Biochemist: The target is a UPF0033 domain-containing protein from Treponema, possibly just one domain of it: MEDYTVDARGLSCPEPVVRTKKAFDAHQNFTVLVDNETSKENVIRFCDKMKAKTAVSADGSDWKISVSK

The starting binder is a nanobody: EVQLVESGGGVVQPGGSLRLSCAASGFTSTPEFMYWYRQAAGIERELIASILNDGYTSYVDSVKGRFTISRDNSENTMYLQMNSLRAEDTGLYYCAAFARPSPYSQDFYDYWGQGTLVTVSS

Co-folded model of the target and the binder:
Amino acid sequence: MEDYTVDARGLSCPEPVVRTKKAFDAHQNFTVLVDNETSKENVIRFCDKMKAKTAVSADGSDWKISVSK
Amino acid sequence: EVQLVESGGGVVQPGGSLRLSCAASGFTSTPEFMYWYRQAAGIERELIASILNDGYTSYVDSVKGRFTISRDNSENTMYLQMNSLRAEDTGLYYCAAFARPSPYSQDFYDYWGQGTLVTVSS
């Protein structure tokens, strides 16, 4: 199965959330990569609003957010 | 202070049309995400359409081809054109936003209107 990844590292607000929305509309499962806590929290808030499940792991100063519908 | 105010609800017969408006005030930048939700009695609120400030739109299957979301960013107003209305479309329609209140804010917040009632009955 092909996994979809949104690499939003290096992007500033609001772009990480915008890209997450577009992936949410197209994929049942995907991963979002962010490089700061603000983007991580905003992506999680978006996913919670959409009633999606998230699993978050830290990788150094980066965050990996796994999203499933 | 941020406010979302819906208008345009009413009573229509099946097959009819309505146009809902949502006026957004208090934002100092264009809200990033705007949505229409609806709620029938005894049922959870349902997202039906969304629009981003770049014009990207999405719809749930039950309204595709019948409803059209649009926005006028110069007026901070969102619209929902509802055609071919069915009895199942009856409910309270909410405008919502997921947005930063200003370009200096780093956090997104949820904003909700009070709702406008749409009744589709013969």

Where do they meet?

Structural biologist: Mostly along the target's helices. All structures and outcomes here are computed by a model, with nothing measured at the bench. Numbering runs sequentially along each chain, without an antibody scheme.

The target offers nonpolar surface at C13, P14, V17, V18, F46 and M50, alongside charged K21, K22, D25, R45 and K49. The binder's CDR1 lies against P14, V17 and V18, its CDR2 faces K21, K22 and D25, and its CDR3 stretches from C13 past N42 to K49.

Biochemist: What happens with Y56->S + D110->W?

Structural biologist: By the model, this candidate is more likely to bind, and it becomes the working design. In CDR3, D110 forms a salt bridge with target K49. Tryptophan instead packs against target F46, K49 and M50 and hydrogen-bonds to the backbone of R45. In CDR2, serine gives up the tyrosine's contacts with target K21, K22 and D25. The new packing may outweigh that loss, but this pair alone cannot separate the edits.

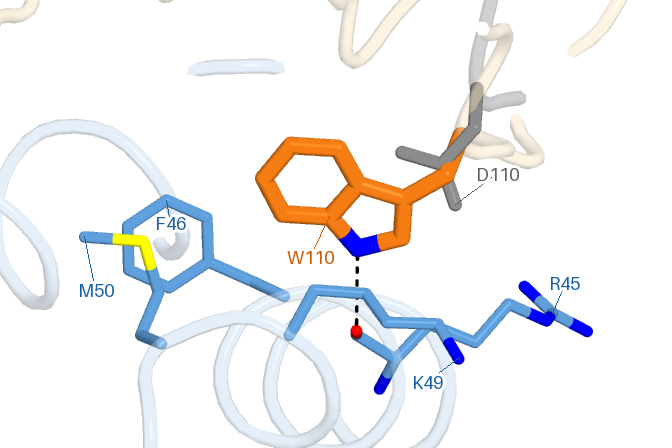
D110->W beside target R45, F46, K49 and M50, with the old side chain gray, the new one orange and target residues blue. Only one of the repeated predictions is pictured each time, with dashes for its possible hydrogen bonds; the text counts only contacts that most of the models share.

Biochemist: And W110->D, keeping S56?

Structural biologist: The model rates it less likely to bind, so W110 stays. Without the indole against target F46, K49 and M50, the binder has no reliable placement. This isolates position 110 and favors tryptophan over aspartate.

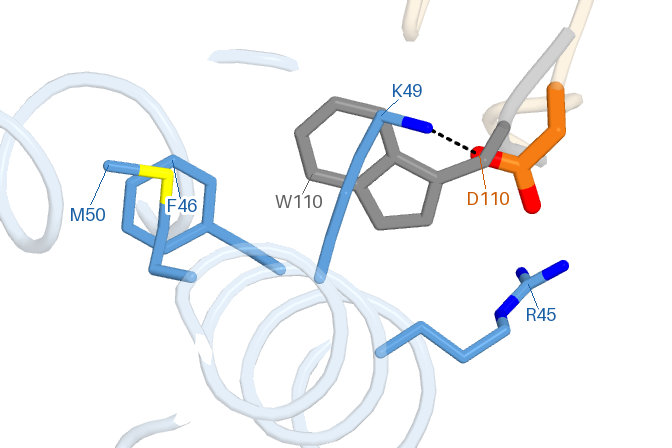
W110->D with target R45, F46, K49 and M50.

Biochemist: What about F33->R in CDR1?

Structural biologist: Predicted binding becomes far less likely. Binder F33 rests on target V17 and V18, which offer nothing to offset arginine's charge. That is an inference, since the candidate's pose is uncertain.

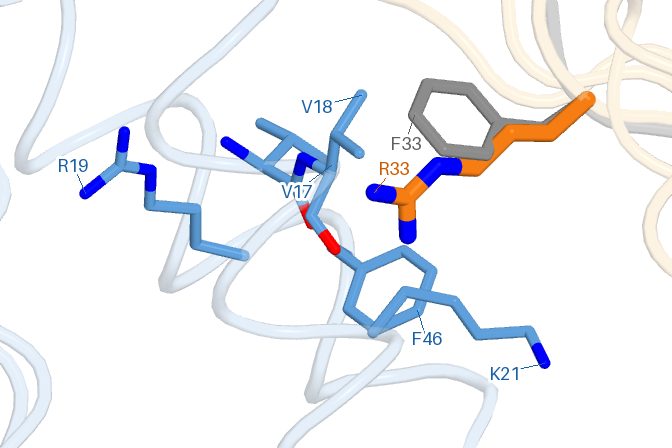
F33->R overlaid on the earlier pose, near target V17, V18 and K21.

Biochemist: And F33->H?

Structural biologist: It too is far less likely to bind, by the model, and finds no convincing position. Histidine keeps a ring but is smaller and more polar, probably a poor match for the target's valines. F33 stays.

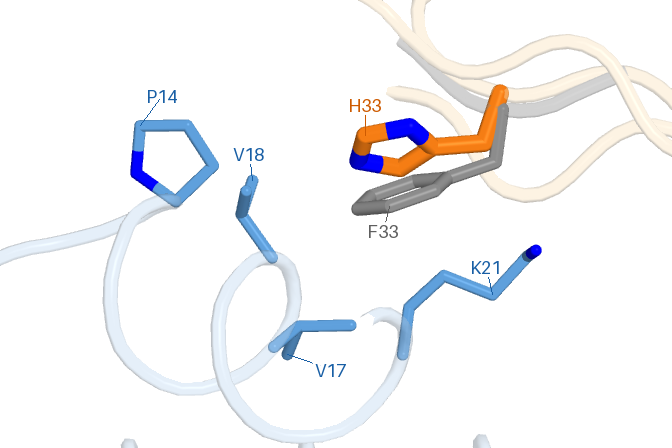
F33->H on the earlier pose, with target P14, V17, V18 and K21.

Biochemist: How does W110->Y fare?

Structural biologist: The model finds it far less likely to bind and cannot place it with confidence. Aromatic character alone seems insufficient. Tyrosine may be unable to cover target F46, K49 and M50 while also reaching the R45 backbone.

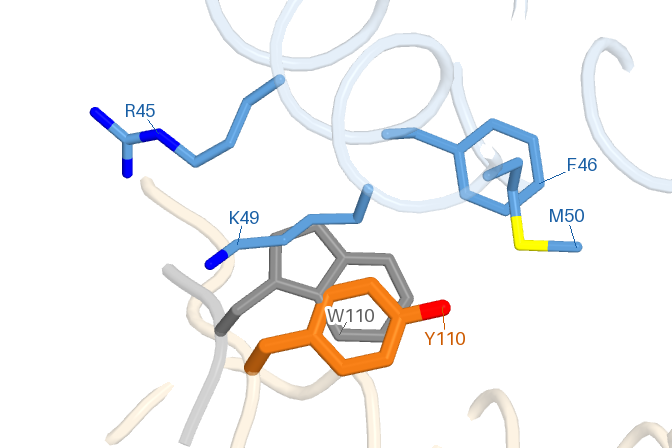
W110->Y beside target R45, F46, K49 and M50.

Biochemist: What does R100->L do in CDR3?

Structural biologist: It makes binding far less likely in the prediction. Binder R100 lies against target C13, and with leucine no dependable pose emerges. Leucine could pack too, so that contact doesn't explain the size of the drop.

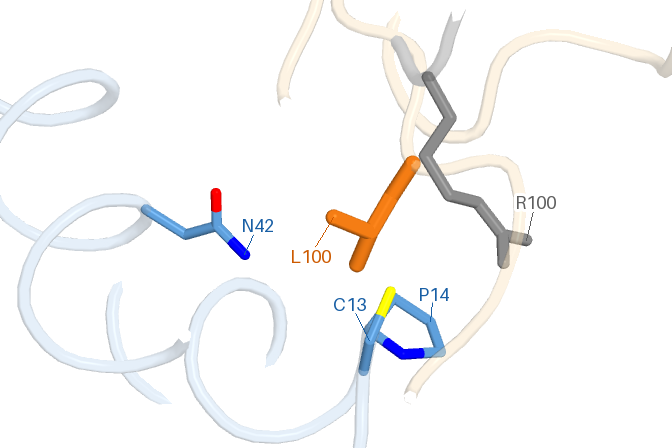
R100->L overlaid on the earlier pose, near target C13, P14 and N42.

Biochemist: And F108->S, further along that loop?

Structural biologist: This candidate is far less likely to bind, by the model. Binder F108 packs against target C13, P14 and N42, while its backbone hydrogen-bonds to N42 and R45. Serine could keep the backbone bonds in principle, but the placement becomes uncertain, suggesting that nonpolar bulk matters.

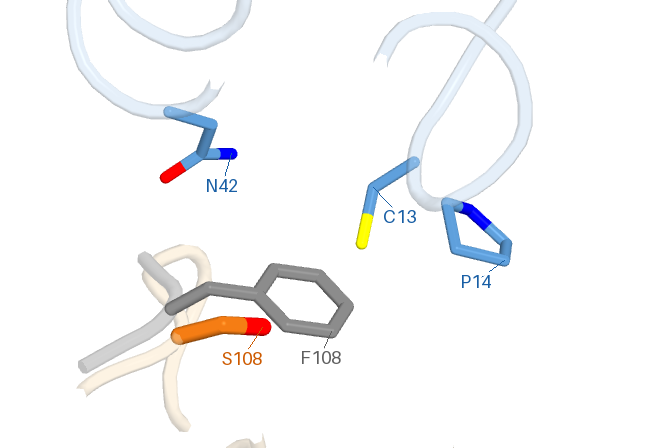
F108->S on the earlier pose, with target C13, P14 and N42.

Biochemist: What about Y35->W + S58->K?

Structural biologist: Together they leave the modelled binder far less likely to bind, with no settled pose. In the working design, Y35 in CDR1 touches target M50, and S58 in CDR2 hydrogen-bonds to target K21. Tryptophan might crowd the interface and lysine might repel K21, but neither can be singled out.

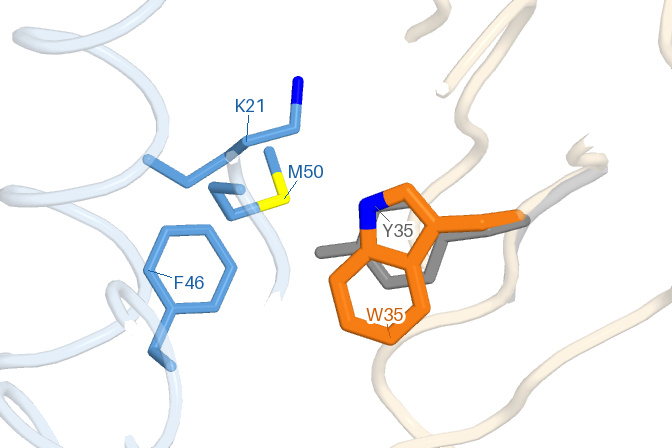
Y35->W overlaid on the earlier pose, near target K21, F46 and M50.

Biochemist: How about F108->L?

Structural biologist: The model makes this one more likely to bind, and L108 joins the working design. Leucine keeps the packing on target C13, P14 and N42 and the backbone hydrogen bonds, and also reaches V17. Nearby, binder F33 gains contact with target P14, and binder R100 hydrogen-bonds to the C13 backbone. Taken with the serine result, this suggests a hydrophobic spot that fits a branched chain better than a flat ring.

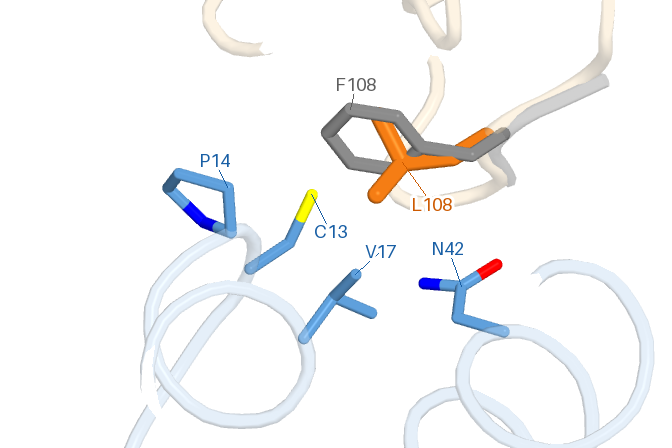
F108->L among target C13, P14, V17 and N42.

Biochemist: What comes of F98->W?

Structural biologist: Binding is far less likely, according to the model. F98 in the binder's CDR3 sits against target V17, R45 and F46. A larger ring may not fit there, though there is no trustworthy pose to check.

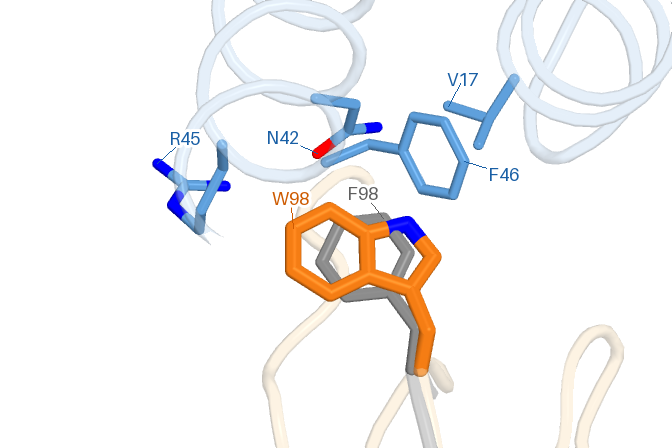
F98->W on the earlier pose, with target V17, N42, R45 and F46.

Biochemist: And F33->Y + F98->V?

Structural biologist: That pair is predicted to be far less likely to bind, and its placement is unresolved. Tyrosine brings a hydroxyl toward nonpolar target P14, V17 and V18, while valine removes the ring lying on V17, R45 and F46. Either or both could be responsible, and both phenylalanines stay.

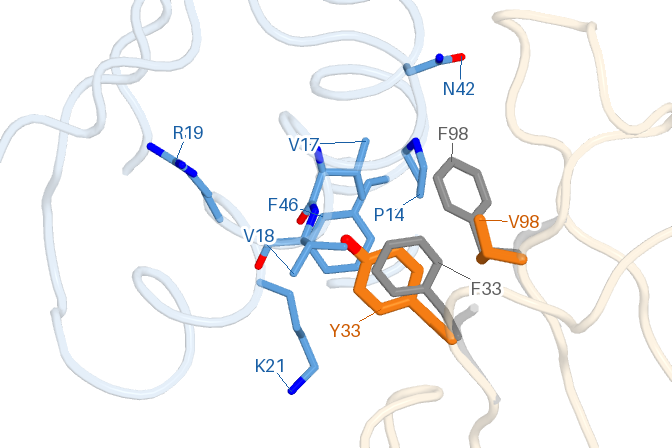
F33->Y + F98->V overlaid on the earlier pose, near target P14, V17, V18 and F46.

Biochemist: What about F33->T alone?

Structural biologist: By the model, it is far less likely to bind, with no clear docking position. Threonine is probably too short and polar to cover target P14, V17 and V18. Every replacement tried here adds polarity, consistent with a patch that prefers plain hydrocarbon.

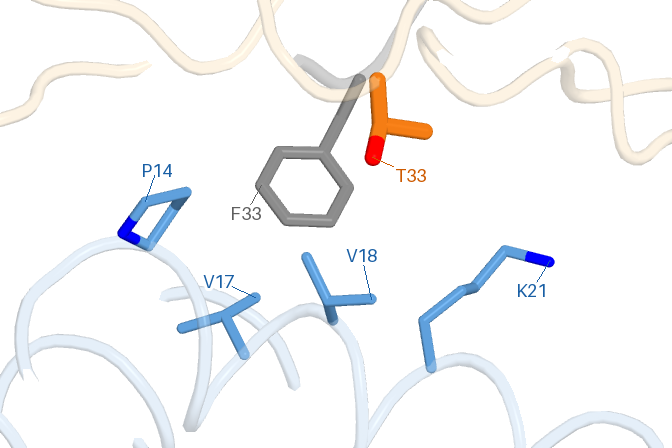
F33->T on the earlier pose, with target P14, V17, V18 and K21.

Biochemist: How does W110->D fare with L108 present?

Structural biologist: Here the model judges it far less likely to bind. Aspartate forms salt bridges with target R45 and K49, but the packing on F46 and M50 goes, as does binder Y109's contact with R45. Charge pairs compete with water, and apparently cannot repay the lost nonpolar burial.

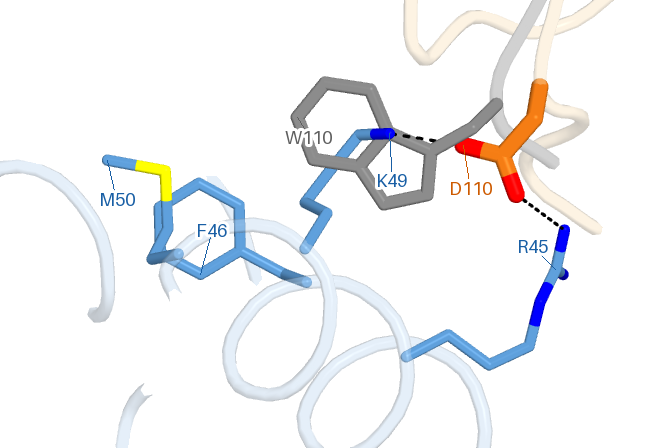
W110->D next to target R45, F46, K49 and M50.

Biochemist: And L52->F + S58->R in CDR2?

Structural biologist: The candidate comes out far less likely to bind, and the model cannot settle its position. Binder L52 packs against target K21, and S58 hydrogen-bonds to it. Both candidates with a positive residue at 58 fare badly, which fits repulsion by K21, but each carries another, bulkier edit that could be the cause.

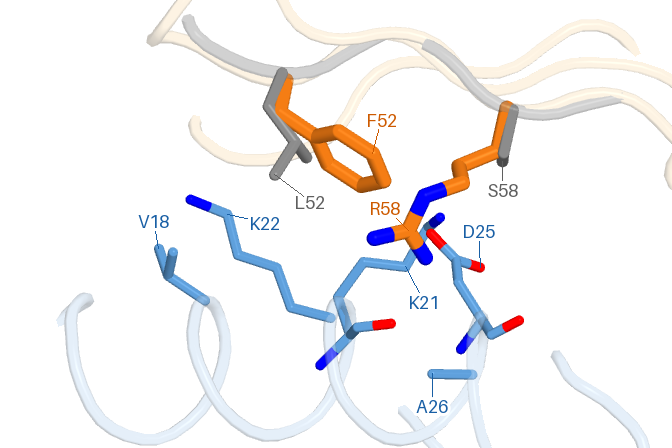
L52->F + S58->R overlaid on the earlier pose, near target V18, K21, K22 and D25.

Biochemist: What does W110->Q give?

Structural biologist: A design far less likely to bind, by the model, and without a reliable pose. Glutamine could donate a hydrogen bond to the target's R45 backbone, but lacks a broad face for F46, K49 and M50. The indole's size and shape seem to matter, so W110 remains.

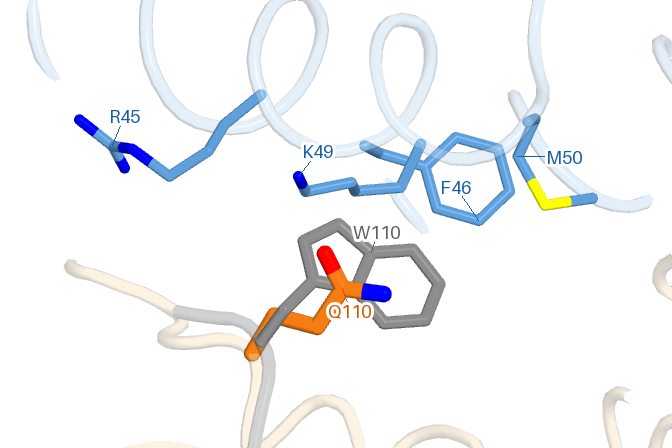
W110->Q with target R45, F46, K49 and M50.

Biochemist: And next door, Y109->D?

Structural biologist: It is less likely to bind in the prediction, so Y109 is kept. The tyrosine lies against target R45, whereas aspartate hardly reaches it. An opposite charge probably helps little when the side chain is too short to pair well.

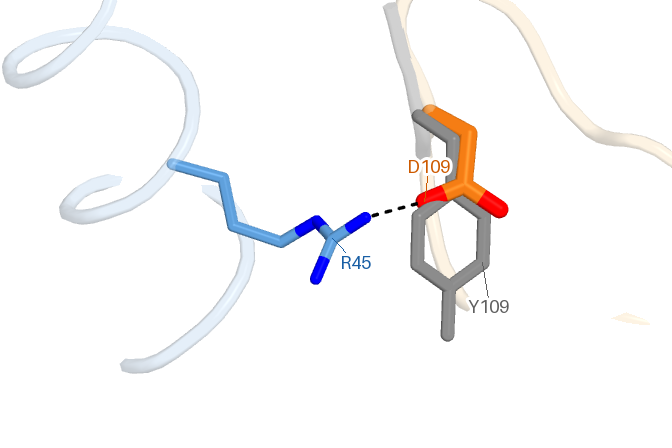
Y109->D beside target R45.

Biochemist: What about S56->Y?

Structural biologist: Restoring the tyrosine makes binding more likely, by the model, and it enters the working design. Serine only grazes target K22. Tyrosine packs along K21, K22 and D25 and hydrogen-bonds to D25, which binder S58 now does too. Its ring plausibly suits the lysines' hydrocarbon stems while its hydroxyl meets the acid. This suggests that the earlier paired gain came from W110 despite S56.

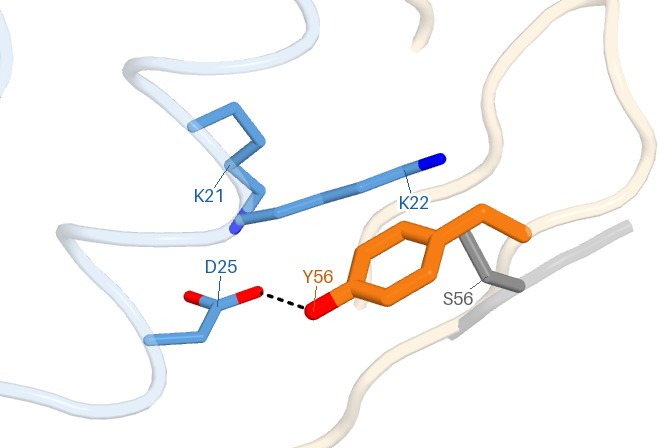
S56->Y with target K21, K22 and D25.

Biochemist: And Y35->H?

Structural biologist: The model finds it far more likely to bind, and H35 is carried forward. Tyrosine rests on target M50, while histidine only brushes F46. Elsewhere, binder F33 trades contact with target P14 for F46, and framework Y37 regains a hydrogen bond to the target's K49 backbone. A smaller ring may let its neighbors settle, but histidine's own contacts don't explain so large a gain.

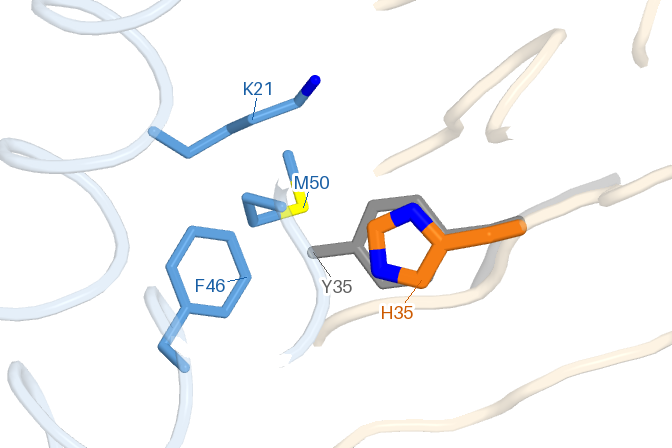
Y35->H near target K21, F46 and M50.

Biochemist: Which design ranks best overall?

Structural biologist: The one carrying Y35->H + F108->L + D110->W. By the model it is far more likely to bind than the start, and its interface is confidently predicted. Its sequence is: EVQLVESGGGVVQPGGSLRLSCAASGFTSTPEFMHWYRQAAGIERELIASILNDGYTSYVDSVKGRFTISRDNSENTMYLQMNSLRAEDTGLYYCAAFARPSPYSQDLYWYWGQGTLVTVSS

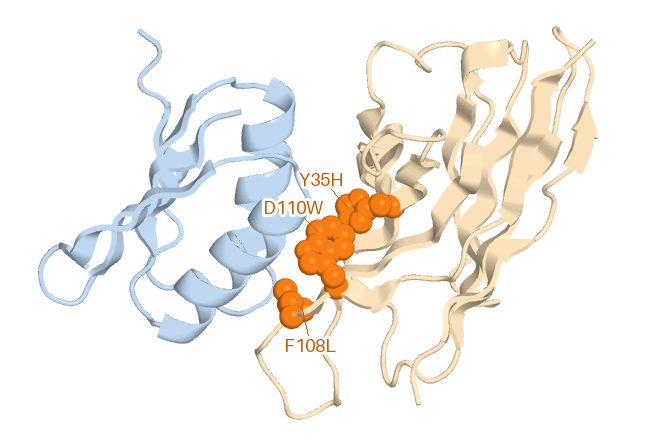
The final complex, with the target pale blue, the binder pale orange and side chains that differ from the start as orange spheres.

Biochemist: So what does this target want from a binder?

Structural biologist: The predictions favor a closely fitted hydrophobic center: binder F33 and F98 around target V17 and F46, branched L108 by target C13 and P14, and W110 across target F46, K49 and M50. Around it, they favor binder Y56 against target K21, K22 and D25, Y109 on target R45, R100 by target C13, and histidine over tyrosine at 35.

They disfavor polar replacements at binder positions 33 and 108, a larger ring at 98, leucine at 100, and trading aromatic packing at 109 or 110 for an acid. Even tyrosine or glutamine falls short at 110. Positive charge at 58 and extra bulk at 35 or 52 are also suspect, though those appear only in paired edits.